# Editing a nanobody against thymidine kinase

A phenylalanine on a helix marks this site on thymidine kinase, with acidic loops and tyrosines around it. The structures and binding effects described here were computed rather than measured, and may be mistaken.

Target sequence: MKKRGYLEIISGGMYSGKSEELIRRLKRCSFANIKFQLFKPEIDNRYSENKVVTHDKDSQLSALSVSTPKELISLVESDTTVVGIDEVQFFDETIVEVIEQLNEKGIRVVAAGLDMYSTGEPFGSTGILMAKAKYVSKLHAVCVVCGNNAYISKAISENDSANNESTVKVGSVGDYVAVCENCK

Starting nanobody: QVQLVETGGGLVQPGGSLRLSCAASGFNFVRYFIGWARQVPGKGLEWVSYIADGPYIYYQDSVKGRFTISRDNAKSTVYLQMNSLKPEDTAVYYCATAKYIRKYPGDWDSWGQGTQVTVSS

Predicted starting complex, target first:
């Protein structure tokens, strides 16, 4: 009987270390000579189109950029036993079925993504994947106001930054901060 | 119904600057990719820049460092600050939006009418 794979989800708000955790889990595969492939959506090309890079740029892995879940599964090689997916929230809902198909083939899937938009509403299929996953890690950032555990990504508007002209940065990184429920 | 209204196009000399705005309505603005594609004379439609909720931004290589995309969720508006403009930036710039990532500009869900940007002496 063929052993089934399973899903691990790494979720959380912005700046919570999701990509770092994904990279750490996949690098352990390299250490154990386990064949893996890493995928990401065709967005965020500020660094390299074919790499997953941490916010501080201290860690990276090669990744395949794809536009659809159909393209993703078509690129999974026959000897791959682990599949990583970064920014999973950006794929359409068929990503859920693709992950199930990978698990049916005995493939372990490690997916990272935002669980909520800045409005607090569920982002893409991340919440559904969390419900289906064998393992769930919800990571936290540090609240920029009080230093407590933060899980909310607050969008900074021009009104919020009226006296701080430098909050807008190239690539809009300065447009969002991590806050806790008391500082939102 | 979805509406995207571009403003800020015009004629500018090489090295100049323009700021494009795209006012959006009729959909949940935060949940969508939004950004700009351009129709360059003699070429097909190409991506310029787009943004999702969060620090997730794409720039075409030829505009990196010169163009800056930003969004204001409270105003449902996206901006494209274009600095150090070159004659090859001359194009019709279209605001567009999509719920999910798409490989090609033509596959996006909704489009504005476009605004002309002309960079010439």
């Amino acid at each position: 009987m063929k052993k089934r794979g399973y899903l691990e989800i790494i979720s959380g708000g912005m700046y919570s270390g999701k990509s770092e955790e994904l990279i750490r889990r996949l690098k352990r595969c390299s250490f154990a000579n386990i064949k893996f492939q890493l995928f990401k959506p065709e967005i965020d090309n500020r660094y390299s189109e074919n790499k997953v890079v941490t916010h501080d740029k201290d860690s990276q892995l090669s990744a395949l950029s794809v536009s659809t879940p159909k393209e993703l599964i078509s690129l999974v090689e026959s000897d791959t036993t682990v599949v990583g997916i970064d920014e999973v929230q950006f794929f359409d809902e068929t990503i859920v079925e693709v992950i199930e198909q990978l698990n049916e083939k005995g493939i372990r899937v490690v997916a990272a993504g935002l669980d909520m938009y800045s409005t607090g509403e569920p982002f893409g299929s991340t919440g559904i994947l969390m419900a289906k996953a064998k393992y769930v890690s919800k990571l936290h950032a540090v609240c920029v106001v009080c230093g407590n555990n933060a899980y909310i990504s607050k969008a900074i508007s021009e009104n919020d930054s009226a006296n701080n002209e430098s909050t807008v940065k190239v690539g809009s990184v300065g447009d969002y901060v991590a806050v806790c429920e008391n500082c939102k | 119904q979805v509406q995207l209204v571009e403003t800020g196009g015009g004629l500018v000399q090489p090295g100049g600057s323009l700021r494009l705005s795209c006012a959006a309505s009729g959909f949940n603005f935060v949940r969508y990719f939004i950004g700009w594609a351009r129709q360059v004379p003699g070429k097909g439609l190409e991506w310029v820049s787009y943004i999702a909720d969060g620090p997730y931004i794409y720039y075409q290589d030829s505009v990196k460092g010169r163009f800056t995309i930003s969004r204001d969720n409270a105003k449902s508006t996206v901006y494209l600050q274009m600095n150090s403009l070159k004659p090859e930036d001359t194009a019709v710039y279209y605001c567009a939006t999509a719920k999910y990532i798409r490989k090609y500009p033509g596959d996006w869900d909704s489009w504005g009418q476009g605004t002309q940007v002309t960079v010439s002496s």

Numbering runs sequentially along each chain, not by an antibody scheme. That phenylalanine, target F90, lay against nanobody F33 and A52. CDR1 also reached target Y117 and E121, CDR2 stretched from target I43 to Y176, and CDR3 met target I43, E71 and E93. Each trial edited the best design so far, called the current lead.

## Trial 1: D53N and Y58N

In CDR2, D53 lay against target Y117 and hydrogen-bonded to target S118 and Y176, while Y58 had no lasting contact. According to the structural model, D53N with Y58N greatly decreased binding.

The variant could not be placed reliably. Asparagine may have been a poorer hydrogen-bond acceptor here, but neither edit was tested alone.

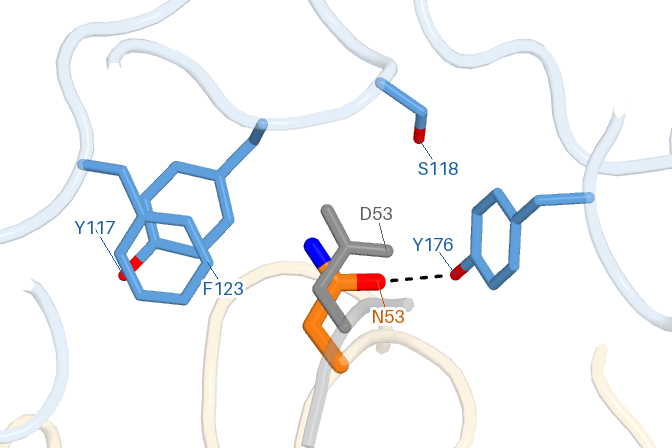
D53N is shown with the old side chain gray, the new one orange, and target Y117, S118 and Y176 blue. Only one of the repeated predictions is pictured each time, with dashes for its possible hydrogen bonds; the discussion ignores those that don't recur across predictions.

## Trial 2: I101L and R102Y

In CDR3, I101 rested on target P41, E42 and I43, and R102 grazed target S67. When I101L and R102Y were introduced, predicted binding held about steady, and the starting design remained the current lead.

L101 kept only target I43, Y102 found no stable partner, and some contacts elsewhere disappeared. The lost contacts apparently mattered little in this pose.

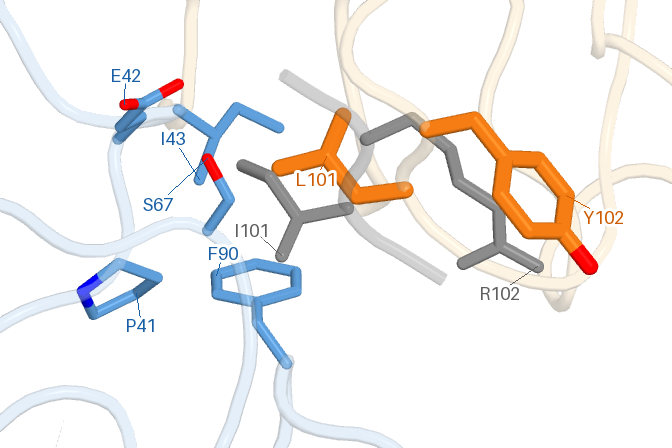
I101L and R102Y appear with target P41, E42, I43 and S67.

## Trial 3: P55V

P55 in CDR2 leaned on target M14. Compared with the current lead, P55V was predicted to reduce affinity sharply.

No dependable pose emerged. Valine is also nonpolar, so the missing feature was probably proline's ring, which restricts the backbone and can set a turn.

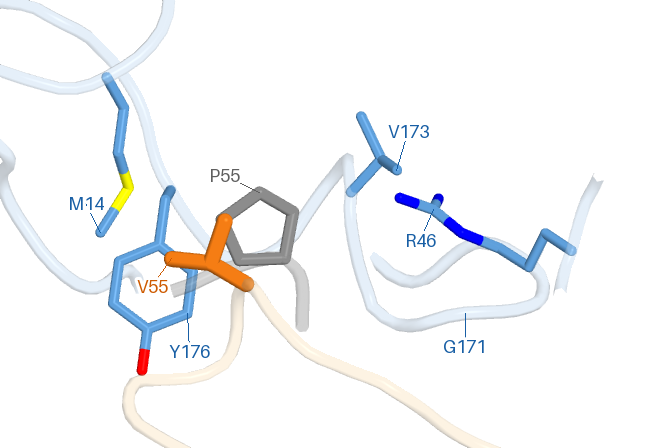
P55V is overlaid on the earlier pose near target M14, R46 and Y176.

## Trial 4: Y56F and Y58K

In CDR2, Y56 nestled among target I43, F90 and L114 and hydrogen-bonded to target E87; Y58 was unengaged. According to the model, Y56F with Y58K increased binding, and the pair entered the current lead.

The pose shifted. F56 touched target E87 and F90 without the hydrogen bond, while K58 formed a salt bridge with target E42 despite the like charge of target K40 nearby. Lysine plausibly suited this acidic loop, though either edit could have supplied the gain.

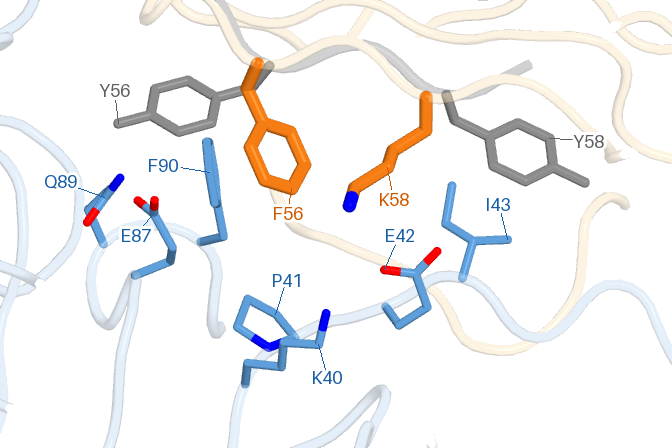
Y56F and Y58K appear with target K40, E42, E87 and F90.

## Trial 5: F33Q and A98M

F33 in CDR1 touched target F90, whereas A98 in CDR3 made no consistent contact. Introducing F33Q and A98M gave tighter predicted binding, and both were carried forward.

Q33 lay against target F90 and F123, M98 reached target I43, and framework residues E46 and W47 met target N45. Fuller packing may explain the gain, which belonged to the pair.

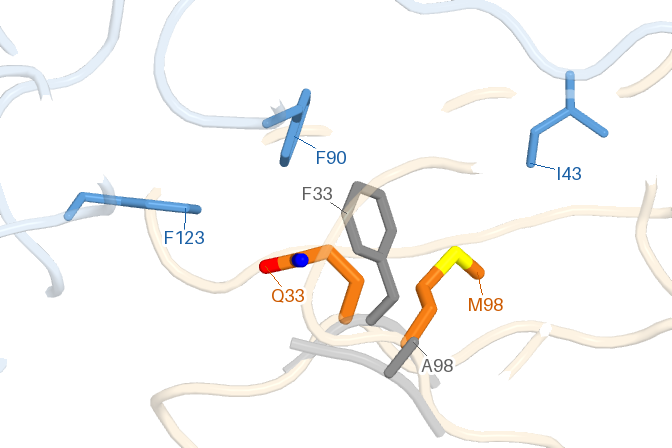
F33Q and A98M are shown with target I43, F90 and F123.

## Trial 6: K103L

K103 in CDR3 formed a salt bridge with target E71, and its backbone hydrogen-bonded to target D44 and S67. Relative to the current lead, K103L was predicted to reduce affinity greatly.

The complex had no trustworthy pose. Leucine cannot pair with a carboxylate, so the loop may have lost an electrostatic anchor.

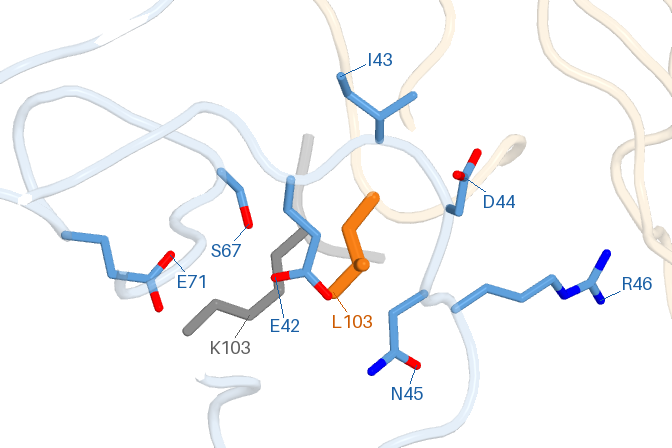
K103L appears with target D44, S67 and E71.

## Trial 7: Q33L and P55Y

Q33 in CDR1 contacted target F90 and F123, and P55 in CDR2 contacted target M14 and Y176. In the model, Q33L with P55Y strongly decreased binding.

L33 retained only target F90, while Y55 added target L114 and S153. Those extra contacts may not have repaid the loss of proline's shape, consistent with P55V, although Q33L could also have contributed.

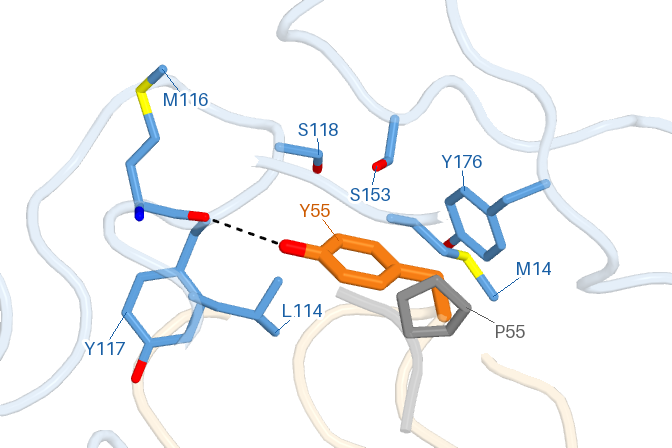
P55Y is shown among target M14, L114, S153 and Y176.

## Trial 8: N28A

N28 in CDR1 only brushed target E121. With N28A introduced, computed binding was looser.

A28 had no persistent contact. A polar group near the glutamate may have helped, but so faint a contact did not clearly explain the loss.

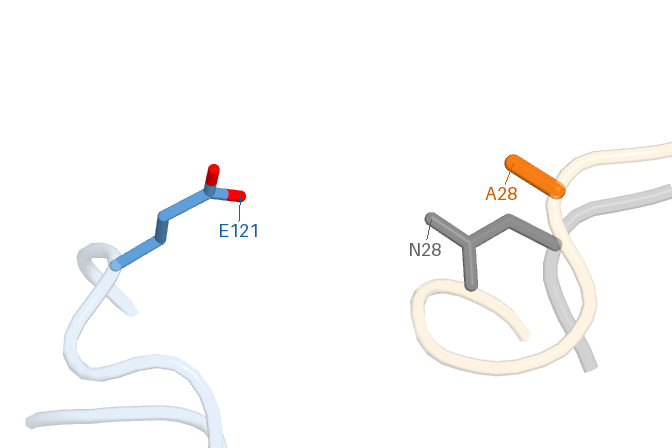
N28A appears beside target E121.

## Trial 9: F56N

F56 in CDR2 sat against target E87 and F90. Compared with the current lead, F56N was predicted to lower affinity steeply.

The variant's placement was uncertain. A small polar amide probably could not replace an aromatic ring against target F90.

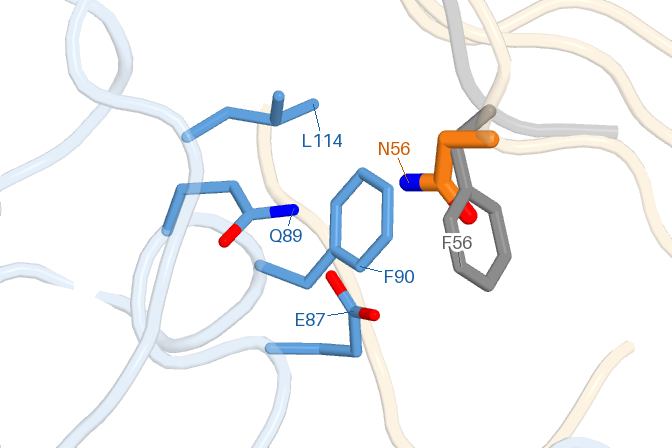
F56N is overlaid on the earlier pose with target E87, F90 and L114.

## Trial 10: K103Y

K103 linked CDR3 to target E71 through its charge and to target D44 and S67 through its backbone. According to the model, K103Y greatly decreased binding.

Again, no reliable pose was found. Aliphatic and aromatic replacements had now fared alike, suggesting that the positive charge mattered.

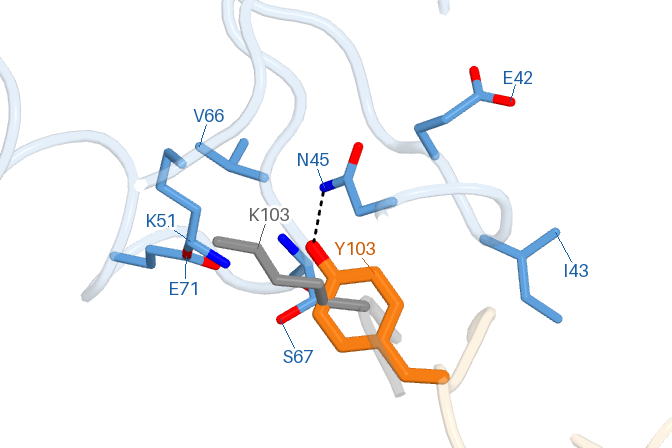
K103Y is shown with target E42, S67 and E71.

## Trial 11: Y104D

Y104 in CDR3 made only glancing contact with target D44. Introducing Y104D gave much tighter predicted binding, and this variant became the current lead.

D104 had no stable target contact, so its own contacts did not explain the gain. The pose shifted: nanobody N28 hydrogen-bonded to target E121, nanobody Y50 to the backbone of target E42, and nanobody D53 settled against target Y176, while some other contacts lapsed. The edit probably acted indirectly, by changing how the loops were seated.

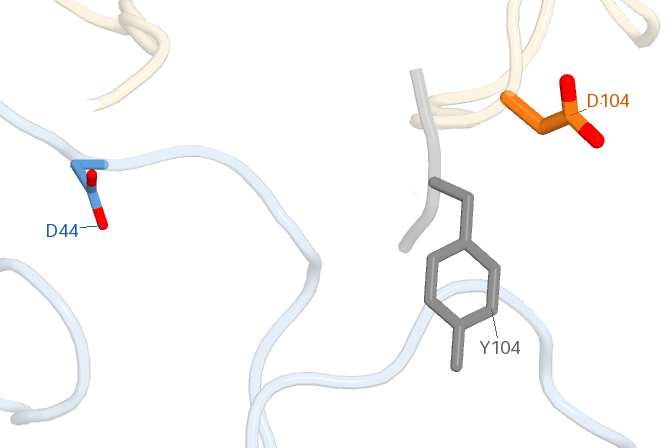
Y104D appears with target D44.

## Trial 12: R31L and R102Y

R31 in CDR1 lay on target Y117 and formed a salt bridge with target E121. R102 in CDR3 now paired with target D92 and hydrogen-bonded to the backbone of target S67. Against the current lead, R31L with R102Y was predicted to reduce affinity severely.

The pose moved, L31 kept only target Y117, and Y102 disengaged. Lost charge pairing was the likely cause. R102Y had been tolerated in trial 2, but alongside a different edit and before the arginine had these bonds.

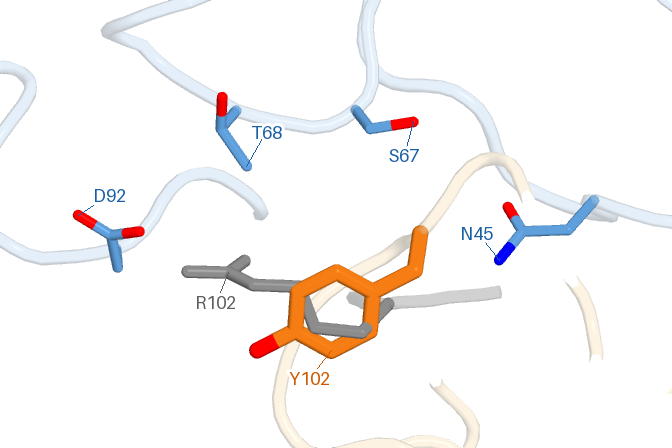
R102Y is shown with target S67, T68 and D92.

## Trial 13: N28H and R102Q

N28 in CDR1 hydrogen-bonded to target E121, and R102 in CDR3 held target S67 and D92. In the model, N28H with R102Q decreased binding.

H28 preserved the hydrogen bond, whereas Q102 lost its partners. This pointed to the missing arginine, without isolating it.

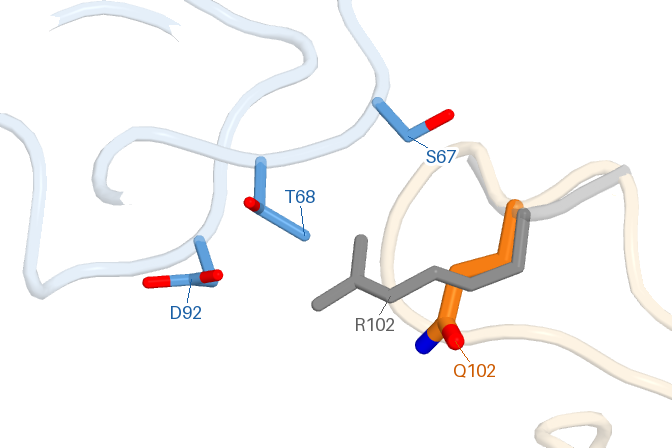
R102Q appears with target S67, T68 and D92.

## Trial 14: Y50D and G54Y

In CDR2, Y50 rested on target I43 and hydrogen-bonded to the backbone of target E42, while the backbone of G54 bonded to target Y176. With Y50D and G54Y introduced, predicted binding was far looser.

No credible pose remained. Aspartate may have been repelled by the acidic loop, or tyrosine may have crowded the glycine's position.

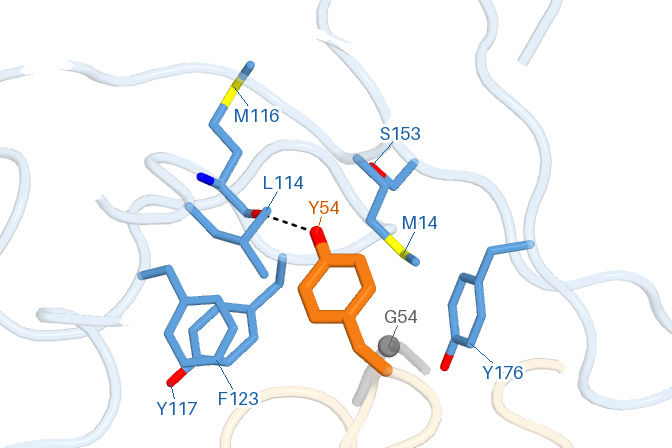
G54Y is shown among target M14, Y117, F123 and Y176.

## Trial 15: F56W

F56 in CDR2 now touched target I43, N45, E87, F90 and L114. Compared with the current lead, F56W was predicted to reduce affinity.

W56 kept those neighbors, reached target M14 and hydrogen-bonded to target E87, while nanobody K103 stopped packing against target E42. The contacts gave no clear explanation; the larger ring perhaps fitted less comfortably.

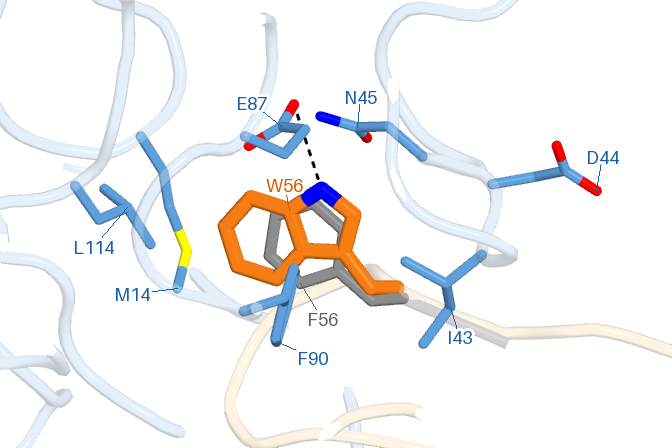
F56W appears with target M14, I43, E87, F90 and L114.

## Trial 16: Y50M

Y50 in CDR2 covered target I43 and hydrogen-bonded to the backbone of target E42. According to the model, Y50M greatly decreased binding.

M50 made no lasting contact, and the salt bridge between nanobody K58 and target D44 was among the losses elsewhere. Flexible methionine apparently could not stand in for a rigid ring bearing a hydroxyl.

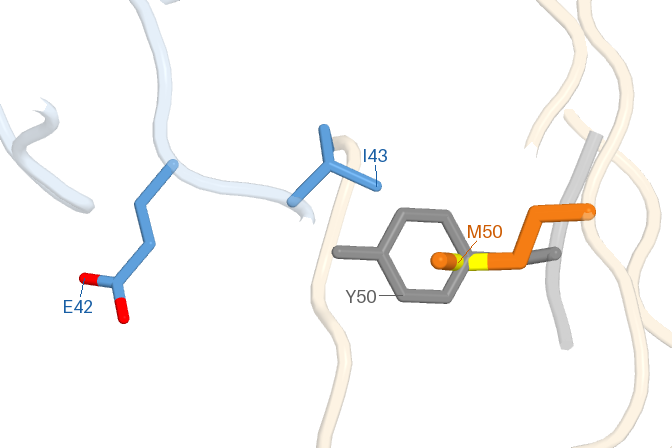
Y50M is shown beside target E42 and I43.

## The resulting design

The best design came from trial 11 and carried F33Q, Y56F, Y58K, A98M and Y104D. It was predicted to bind far better than the start, with a confidently modelled interface.

Final nanobody: QVQLVETGGGLVQPGGSLRLSCAASGFNFVRYQIGWARQVPGKGLEWVSYIADGPFIKYQDSVKGRFTISRDNAKSTVYLQMNSLKPEDTAVYYCATMKYIRKDPGDWDSWGQGTQVTVSS

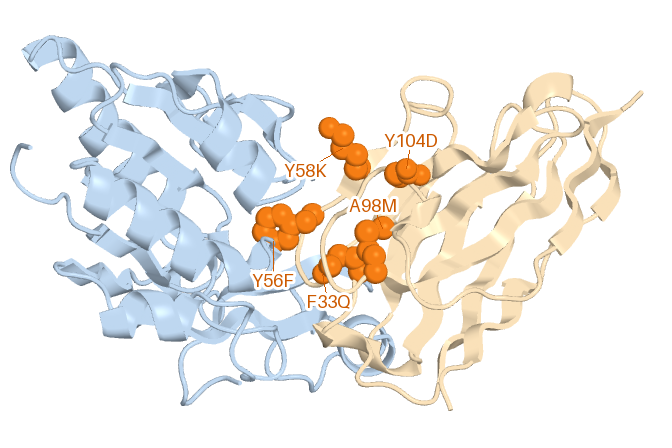
The whole complex is shown with the target pale blue, the nanobody pale orange, and side chains differing from the start as orange spheres.

## What this target wants from a binder

The predictions favored aromatic packing on target I43 and F90, with tyrosine at nanobody position 50 and phenylalanine, rather than asparagine or tryptophan, at 56. They also favored keeping nanobody D53, G54 and P55 against target S118, Y176 and M14, although only the proline was edited alone. Nanobody Q33 and M98 were favored as a pair.

Around that core, the acidic target suited positive side chains. In the final model, nanobody R31, K58, R102 and K103 paired with target E121, D44, D92 and E42, respectively, and nanobody N28 hydrogen-bonded to target E121. Position 104, which made little direct contact, favored aspartate over tyrosine.

The predictions argued against removing engaged positive charges, disturbing the CDR2 turn, or adding bulk merely to gain contacts.